Designing a minibinder against FabZ

The target is a 3-hydroxyacyl-ACP dehydratase of the FabZ family, a group of enzymes in bacterial fatty acid synthesis. Its site spans helix, strand and loop residues, combining hydrophobic surface with exposed backbone and positively charged side chains.

Target sequence: MIDLSYAPTELPQVLDLVSVDSASAELTLQIQPALVWFQGHFPQTPILPGVVQLNWVRIVAARLWQEHAHWLSTASQLEAIKFQQVIRPGDTVQLHMQLQPDRRRVQFTYFSDAKVFASGRLVAAL

The starting binder has 64 residues: MTAEELAAFVDEEIAHFRGDFDLDLEPTASGPREEVYGDDPFLRVSFPLRNNPDDTLEVFVPAR

The predicted pose of the binder on its target:
Amino acid sequence: MIDLSYAPTELPQVLDLVSVDSASAELTLQIQPALVWFQGHFPQTPILPGVVQLNWVRIVAARLWQEHAHWLSTASQLEAIKFQQVIRPGDTVQLHMQLQPDRRRVQFTYFSDAKVFASGRLVAAL
Amino acid sequence: MTAEELAAFVDEEIAHFRGDFDLDLEPTASGPREEVYGDDPFLRVSFPLRNNPDDTLEVFVPAR
Repeated sequence: MIDLSYAPTELPQVLDLVSVDSASAELTLQIQPALVWFQGHFPQTPILPGVVQLNWVRIVAARLWQEHAHWLSTASQLEAIKFQQVIRPGDTVQLHMQLQPDRRRVQFTYFSDAKVFASGRLVAAL
Repeated sequence: MTAEELAAFVDEEIAHFRGDFDLDLEPTASGPREEVYGDDPFLRVSFPLRNNPDDTLEVFVPAR
């Protein structure tokens, strides 16, 4: 269902939509080396910027839950954000998201097996 | 890496977050702390959020 290949230098590739319902989803993403976000970040040691990880949550969530896209796409408040490990070019990662629509809030976790790369919540202002 | 170079990378990273998200950071960062991922060392610099001391925004730069 979800396809991000229209912007392959800005968005990850979706390898699998493992599960999805009205309020939760889990995807398997390929972090392709051609992403522009690695340019200059950092020379000889490229890692995915944290801000890109947050923006991807908004974009992917808005694509999965279009009835909530109006608040998902502008959710700019941060809660409980933790960046725990770097994501590198070529990594395969899972992204889990849980909506709380009555709070205009999305919880996310980027992970692989037991390793957590980042987690937190994005919240839409009023 | 020099202290000037570290500060420049950190400032640029924070600016990217401020362009897209509402940040309310404590003025004093903690760190840097060296951490190794795979075979590559990184410096972690942490900025506590003013609203919740358990929340931090972390910036990673190579520790060359």

All structures and binding effects here are computed predictions, not experimental findings. Each step alters the incumbent, meaning the best design so far.

Problem: What does F17K/F42I do in the binder's first helix and second strand?

Solution: It scores far below the start and is dropped. Binder F17 lies against target G50, V51, L54 and F83, and binder F42 against target T45, I47 and V86. The variant cannot be placed reliably, so lost aromatic packing is only a likely explanation.

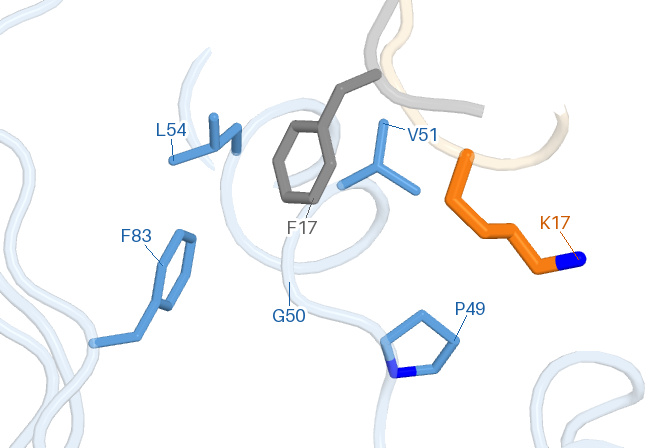
F17K overlaid on the earlier pose near target G50, V51, L54 and F83, with the old side chain gray, the new orange and target residues blue. Here and below, any dashes link polar atoms that lie close in one sampled model; the text follows the consensus of the predictions, so the two can differ.

Problem: How does E13S/F21H fare, in the first helix and following loop?

Solution: It is far inferior by the score and is discarded. Binder E13 hydrogen-bonds to target H41, while binder F21 nestles among target V51, L54, N55, R58, S76 and L78. Smaller polar replacements may sustain neither role, but no dependable pose emerges.

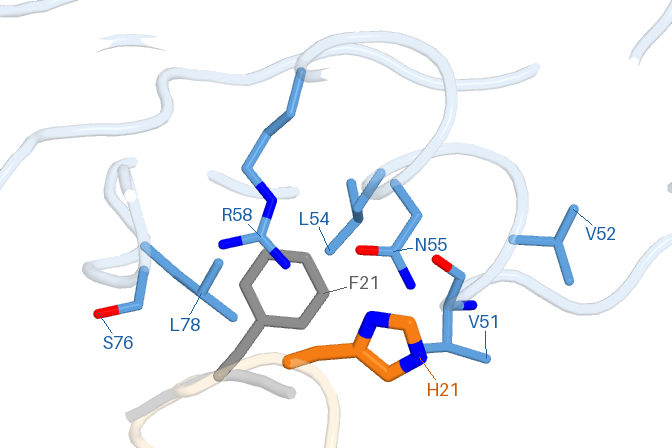
F21H overlaid on the earlier pose near target V51, L54, R58 and L78.

Problem: What about F17Y/Y37W, in the first helix and first strand?

Solution: The score is essentially unchanged, so the start stays. Y17 trades contact with target F83 for a hydrogen bond to the target's V51 backbone. Binder W37 loses tyrosine's bond to the target's Q84 backbone and its V86 contact. These effects may cancel.

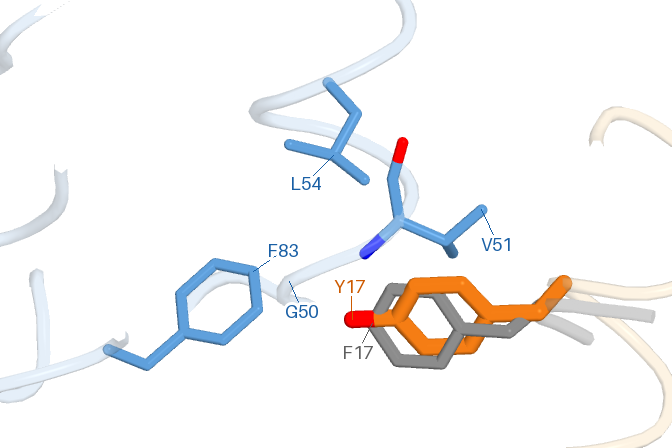
F17Y beside target G50, V51, L54 and F83.

Problem: What follows from D20N/Y37F, in the same helix and strand?

Solution: The modelled interface improves, and both changes are kept. N20 retains contacts with target V51 and N55 and adds a bond from its backbone to target R58. F37 rests against target Q84, Q85 and V86 without the hydroxyl's bond, which appears dispensable. Neither change can take sole credit.

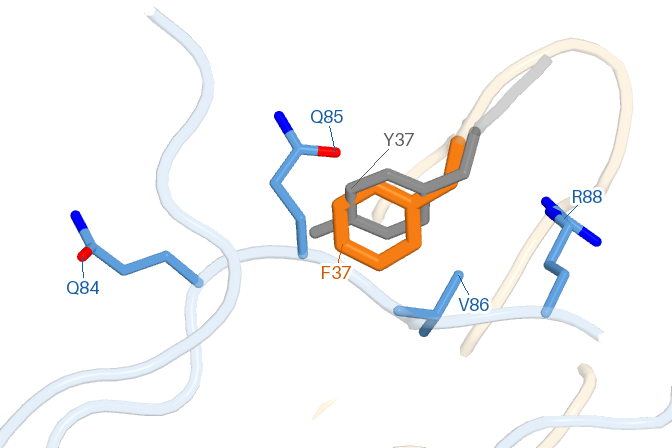
Y37F beside target Q84, Q85, V86 and R88.

Problem: How does F17Y/E58S compare, pairing the first helix with the third strand?

Solution: It scores above the incumbent and replaces it. Y17 again bonds to the target's V51 backbone, while binder position 58 only grazes target F83, before and after. The new bond may help, but so may removing the glutamate.

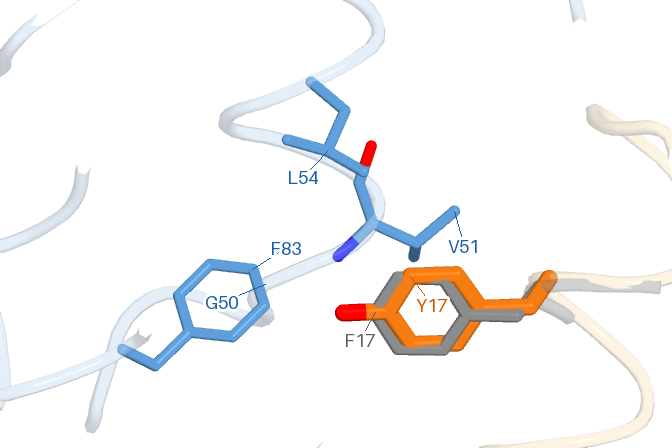
F17Y with target G50, V51, L54 and F83.

Problem: What comes of F21L/F42N, in the binder's loop and second strand?

Solution: The pair is expected to hurt greatly and is rejected. No trustworthy pose results. Removing rings from two hydrophobic patches, around target L54 and I47, plausibly costs too much packing.

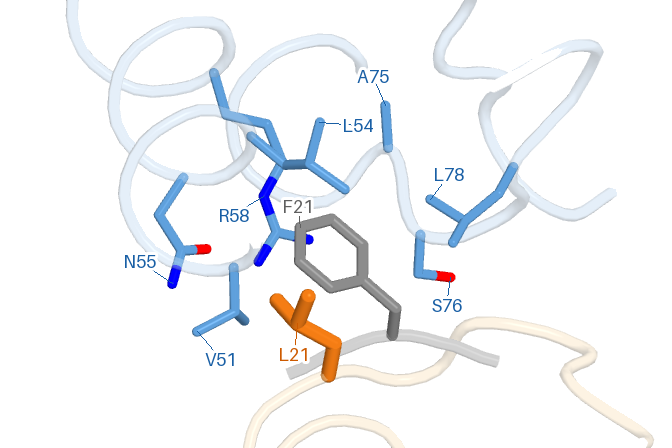
F21L overlaid on the earlier pose near target V51, L54, S76 and L78.

Problem: Where does F37H/D55E land, in the first strand and a later loop?

Solution: It scores about level and is not adopted. H37 keeps a ring against target Q85 and V86 and hydrogen-bonds to both. E55, like aspartate, bonds to the target's A80 backbone. Extra hydrogen bonds need not pay, perhaps because polar groups must first shed water.

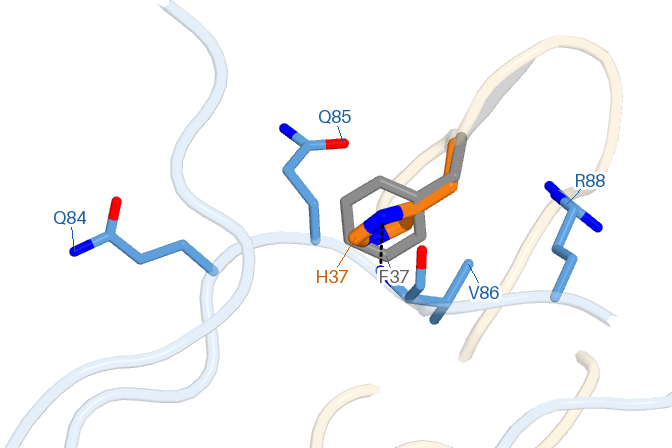
F37H beside target Q84, Q85, V86 and R88.

Problem: What does R44M do in the second strand?

Solution: It is neutral by the score, and R44 stays. Methionine loses arginine's bond to the target's F83 backbone and finds no lasting contact, suggesting that this bond contributes little.

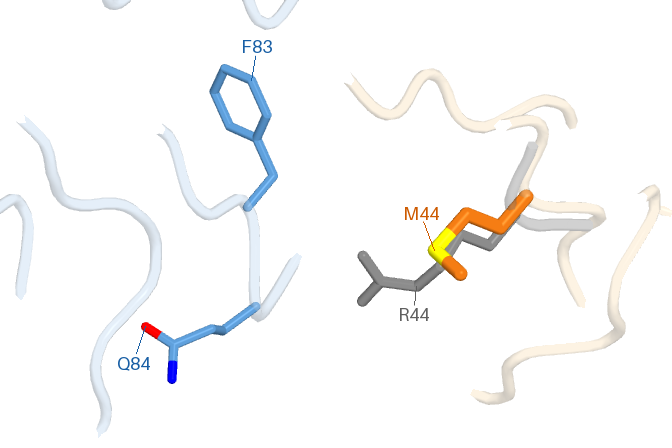
R44M near target F83 and Q84.

Problem: How does F9D/F21L fare, in the first helix and following loop?

Solution: It scores below the incumbent, which stands. D9 gives up the ring contact with target F42. L21 still touches target L54, S76 and L78 but no longer reaches V51, N55 or R58. Either loss could matter.

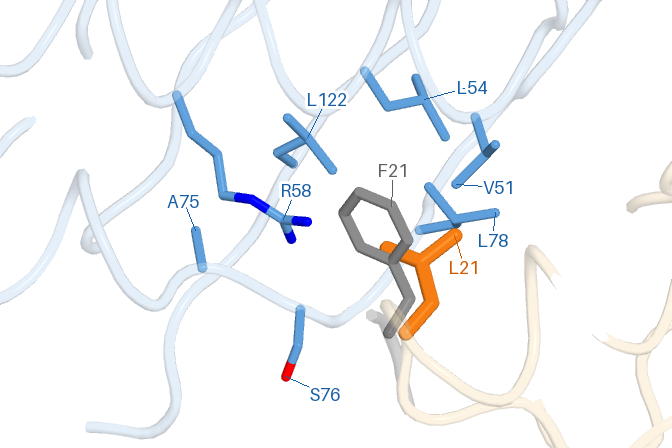
F21L among target V51, L54, R58, S76 and L78.

Problem: What about G38D, in the loop after the first strand?

Solution: It is superior by the score and is carried forward. Glycine merely brushes target R88, whereas aspartate forms salt bridges with target R88 and K115. A negative charge appears to suit this positive patch.

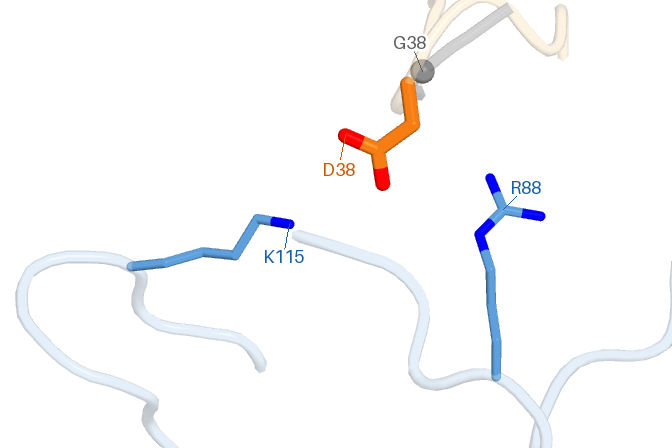
G38D beside target R88 and K115.

Problem: What follows from F37T/D55S, in the first strand and the later loop?

Solution: The modelled interface deteriorates sharply, and neither change is kept. T37 loses hold of target Q84 through V86, and binder D38 and D40 lose their bridges to target R88. S55 preserves the bond to target A80, so the missing ring is the likelier cause, though it is not isolated.

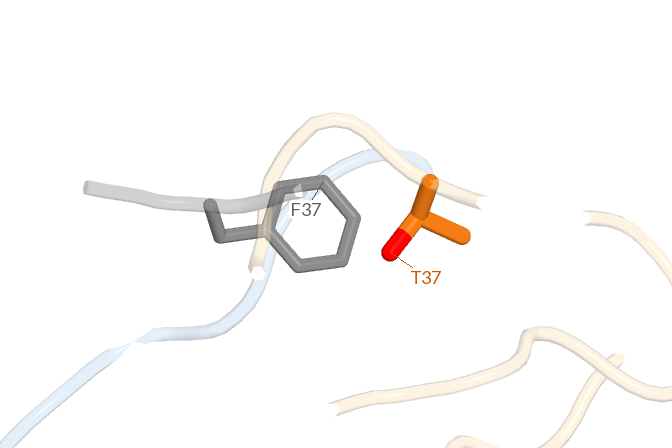
F37T with the old binder overlaid on the new pose and no target residue near enough to draw.

Problem: How does F60Y/P62K compare, both in the third strand?

Solution: It is inferior by the score and is set aside. Y60 exchanges packing against target F83 and V86 for a bond to the F83 backbone, and K62 adds one to the target's P43 backbone. Binder F9, Y17 and R44 each lose a contact, which may outweigh these gains.

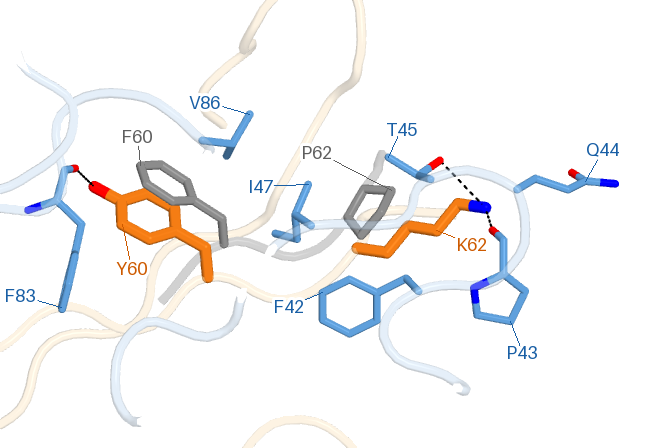
F60Y/P62K near target F42, P43, T45, F83 and V86.

Problem: What does Y17A do in the first helix?

Solution: It is expected to hurt, so Y17 remains. Alanine touches target V51 but loses the bond to its backbone and the contacts with target G50 and L54. New packing by binder H16 apparently cannot replace the ring.

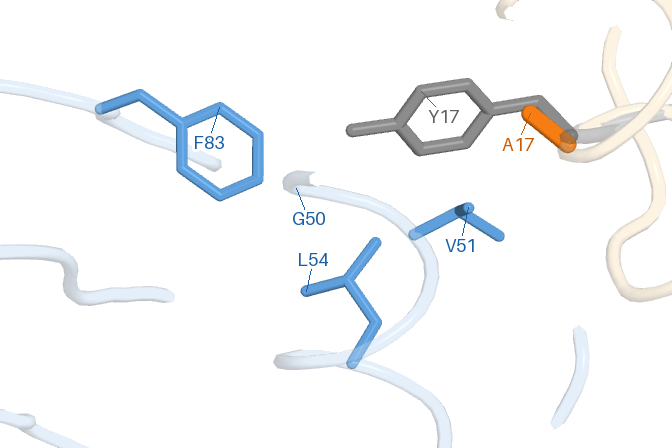
Y17A beside target G50, V51, L54 and F83.

Problem: And E13Y, one helical turn earlier?

Solution: It scores far below the incumbent and is dropped. Tyrosine touches and hydrogen-bonds to target H41, as glutamate does, and little shifts elsewhere. The contacts do not explain so large a fall.

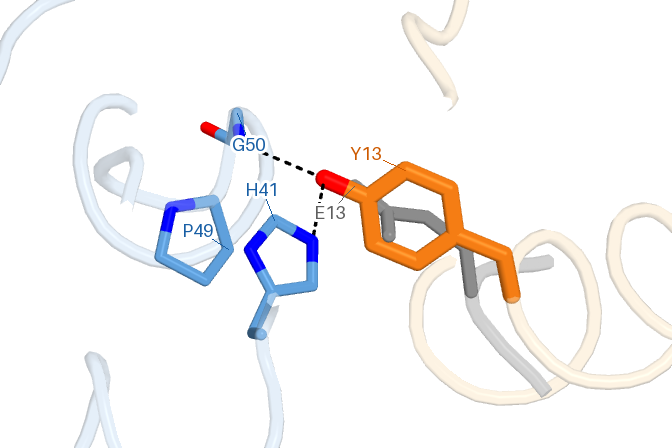
E13Y near target H41, P49 and G50.

Problem: What comes of the loop change F21L alone?

Solution: The modelled interface deteriorates greatly, and F21 is retained. Leucine again misses target V51, N55 and R58, while binder N20 loses its packing against V51 and its bond to N55. Hydrophobicity alone seems insufficient without phenylalanine's reach and flat shape.

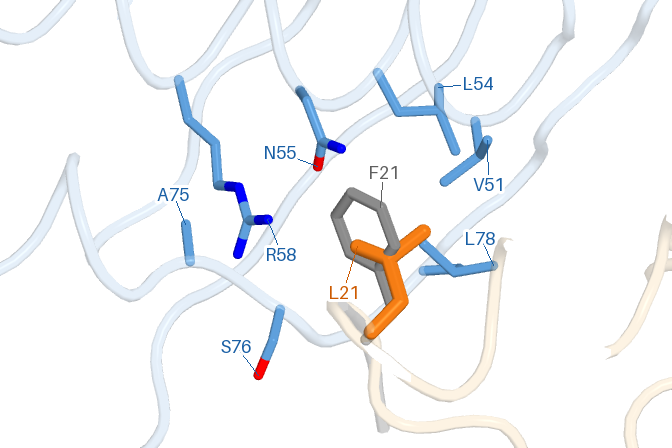
F21L among target V51, L54, N55, R58 and L78.

Problem: Where does F42S/D55Q land, in the binder's second strand and later loop?

Solution: It is far inferior by the score and is discarded. S42 abandons target T45, I47 and V86, and binder F37 and D38 lose their links to target R88. Q55 keeps the bond to target A80 and also touches E79, so suspicion falls mainly on the lost ring.

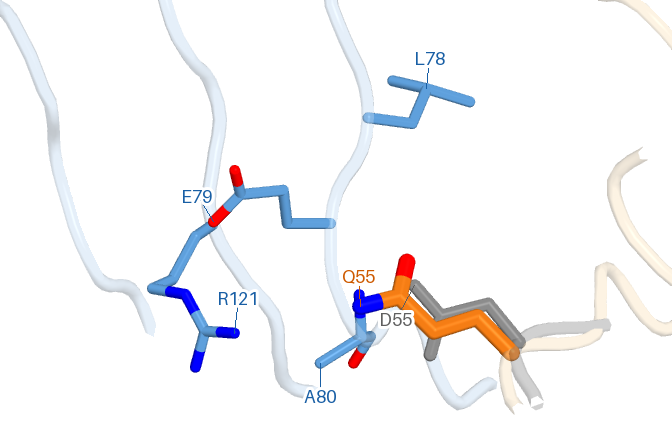
D55Q near target L78, E79, A80 and R121.

Problem: How does F60Q fare in the third strand?

Solution: The score hardly moves, and the incumbent holds. Phenylalanine leans on target F83 and V86, whereas glutamine only skims that surface. This ring seems to carry little of the interface.

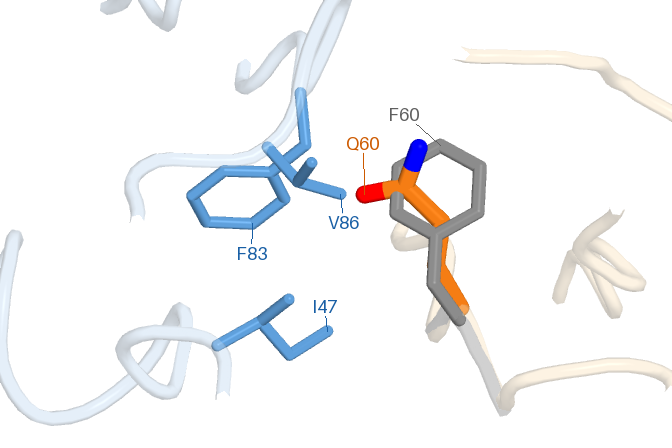
F60Q near target I47, F83 and V86.

Problem: What about N20M/V61I, in the first helix and third strand?

Solution: The pair is expected to help and is adopted. M20 keeps its contact with target N55 and its backbone bond to R58, but loses the N55 hydrogen bond and V51 contact. I61 meets target F42 as valine does, and binder D22 gains a bond to target Q77. The contacts do not settle which change helps.

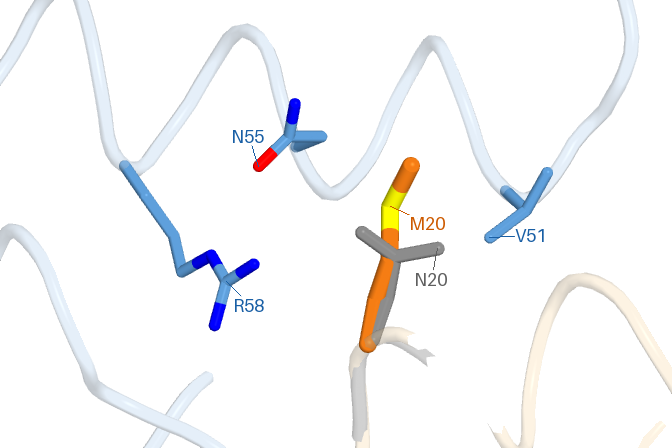
N20M beside target V51, N55 and R58.

The best design overall carries F17Y/D20M/Y37F/G38D/E58S/V61I and scores far above the start, with a confidently predicted interface.

Final sequence: MTAEELAAFVDEEIAHYRGMFDLDLEPTASGPREEVFDDDPFLRVSFPLRNNPDDTLSVFIPAR

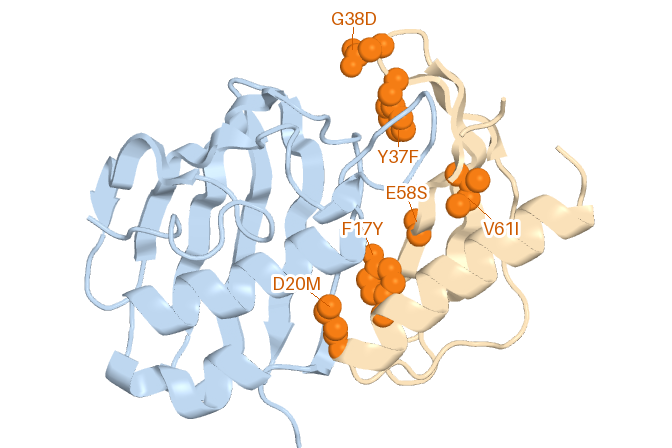
The final complex, with the target pale blue, the binder pale orange and side chains that differ from the start as orange spheres.

The predictions favor a binder anchored by aromatic side chains. The clearest cases are F21, spanning target V51, L54, R58 and L78, and Y17, against target G50, V51 and L54. Paired changes also suggest keeping a ring at binder position 37, beside target Q85, and binder F42, over target T45, I47 and V86.

Around these anchors, the predictions favor D38 facing target R88, and glutamate over tyrosine at binder position 13, beside target H41. The nonpolar binder residues M20 and I61 are favored as a pair, while position 44 tolerates methionine and position 60 glutamine. The moves to avoid are shrinking the anchor rings and assuming that an added hydrogen bond will raise predicted affinity.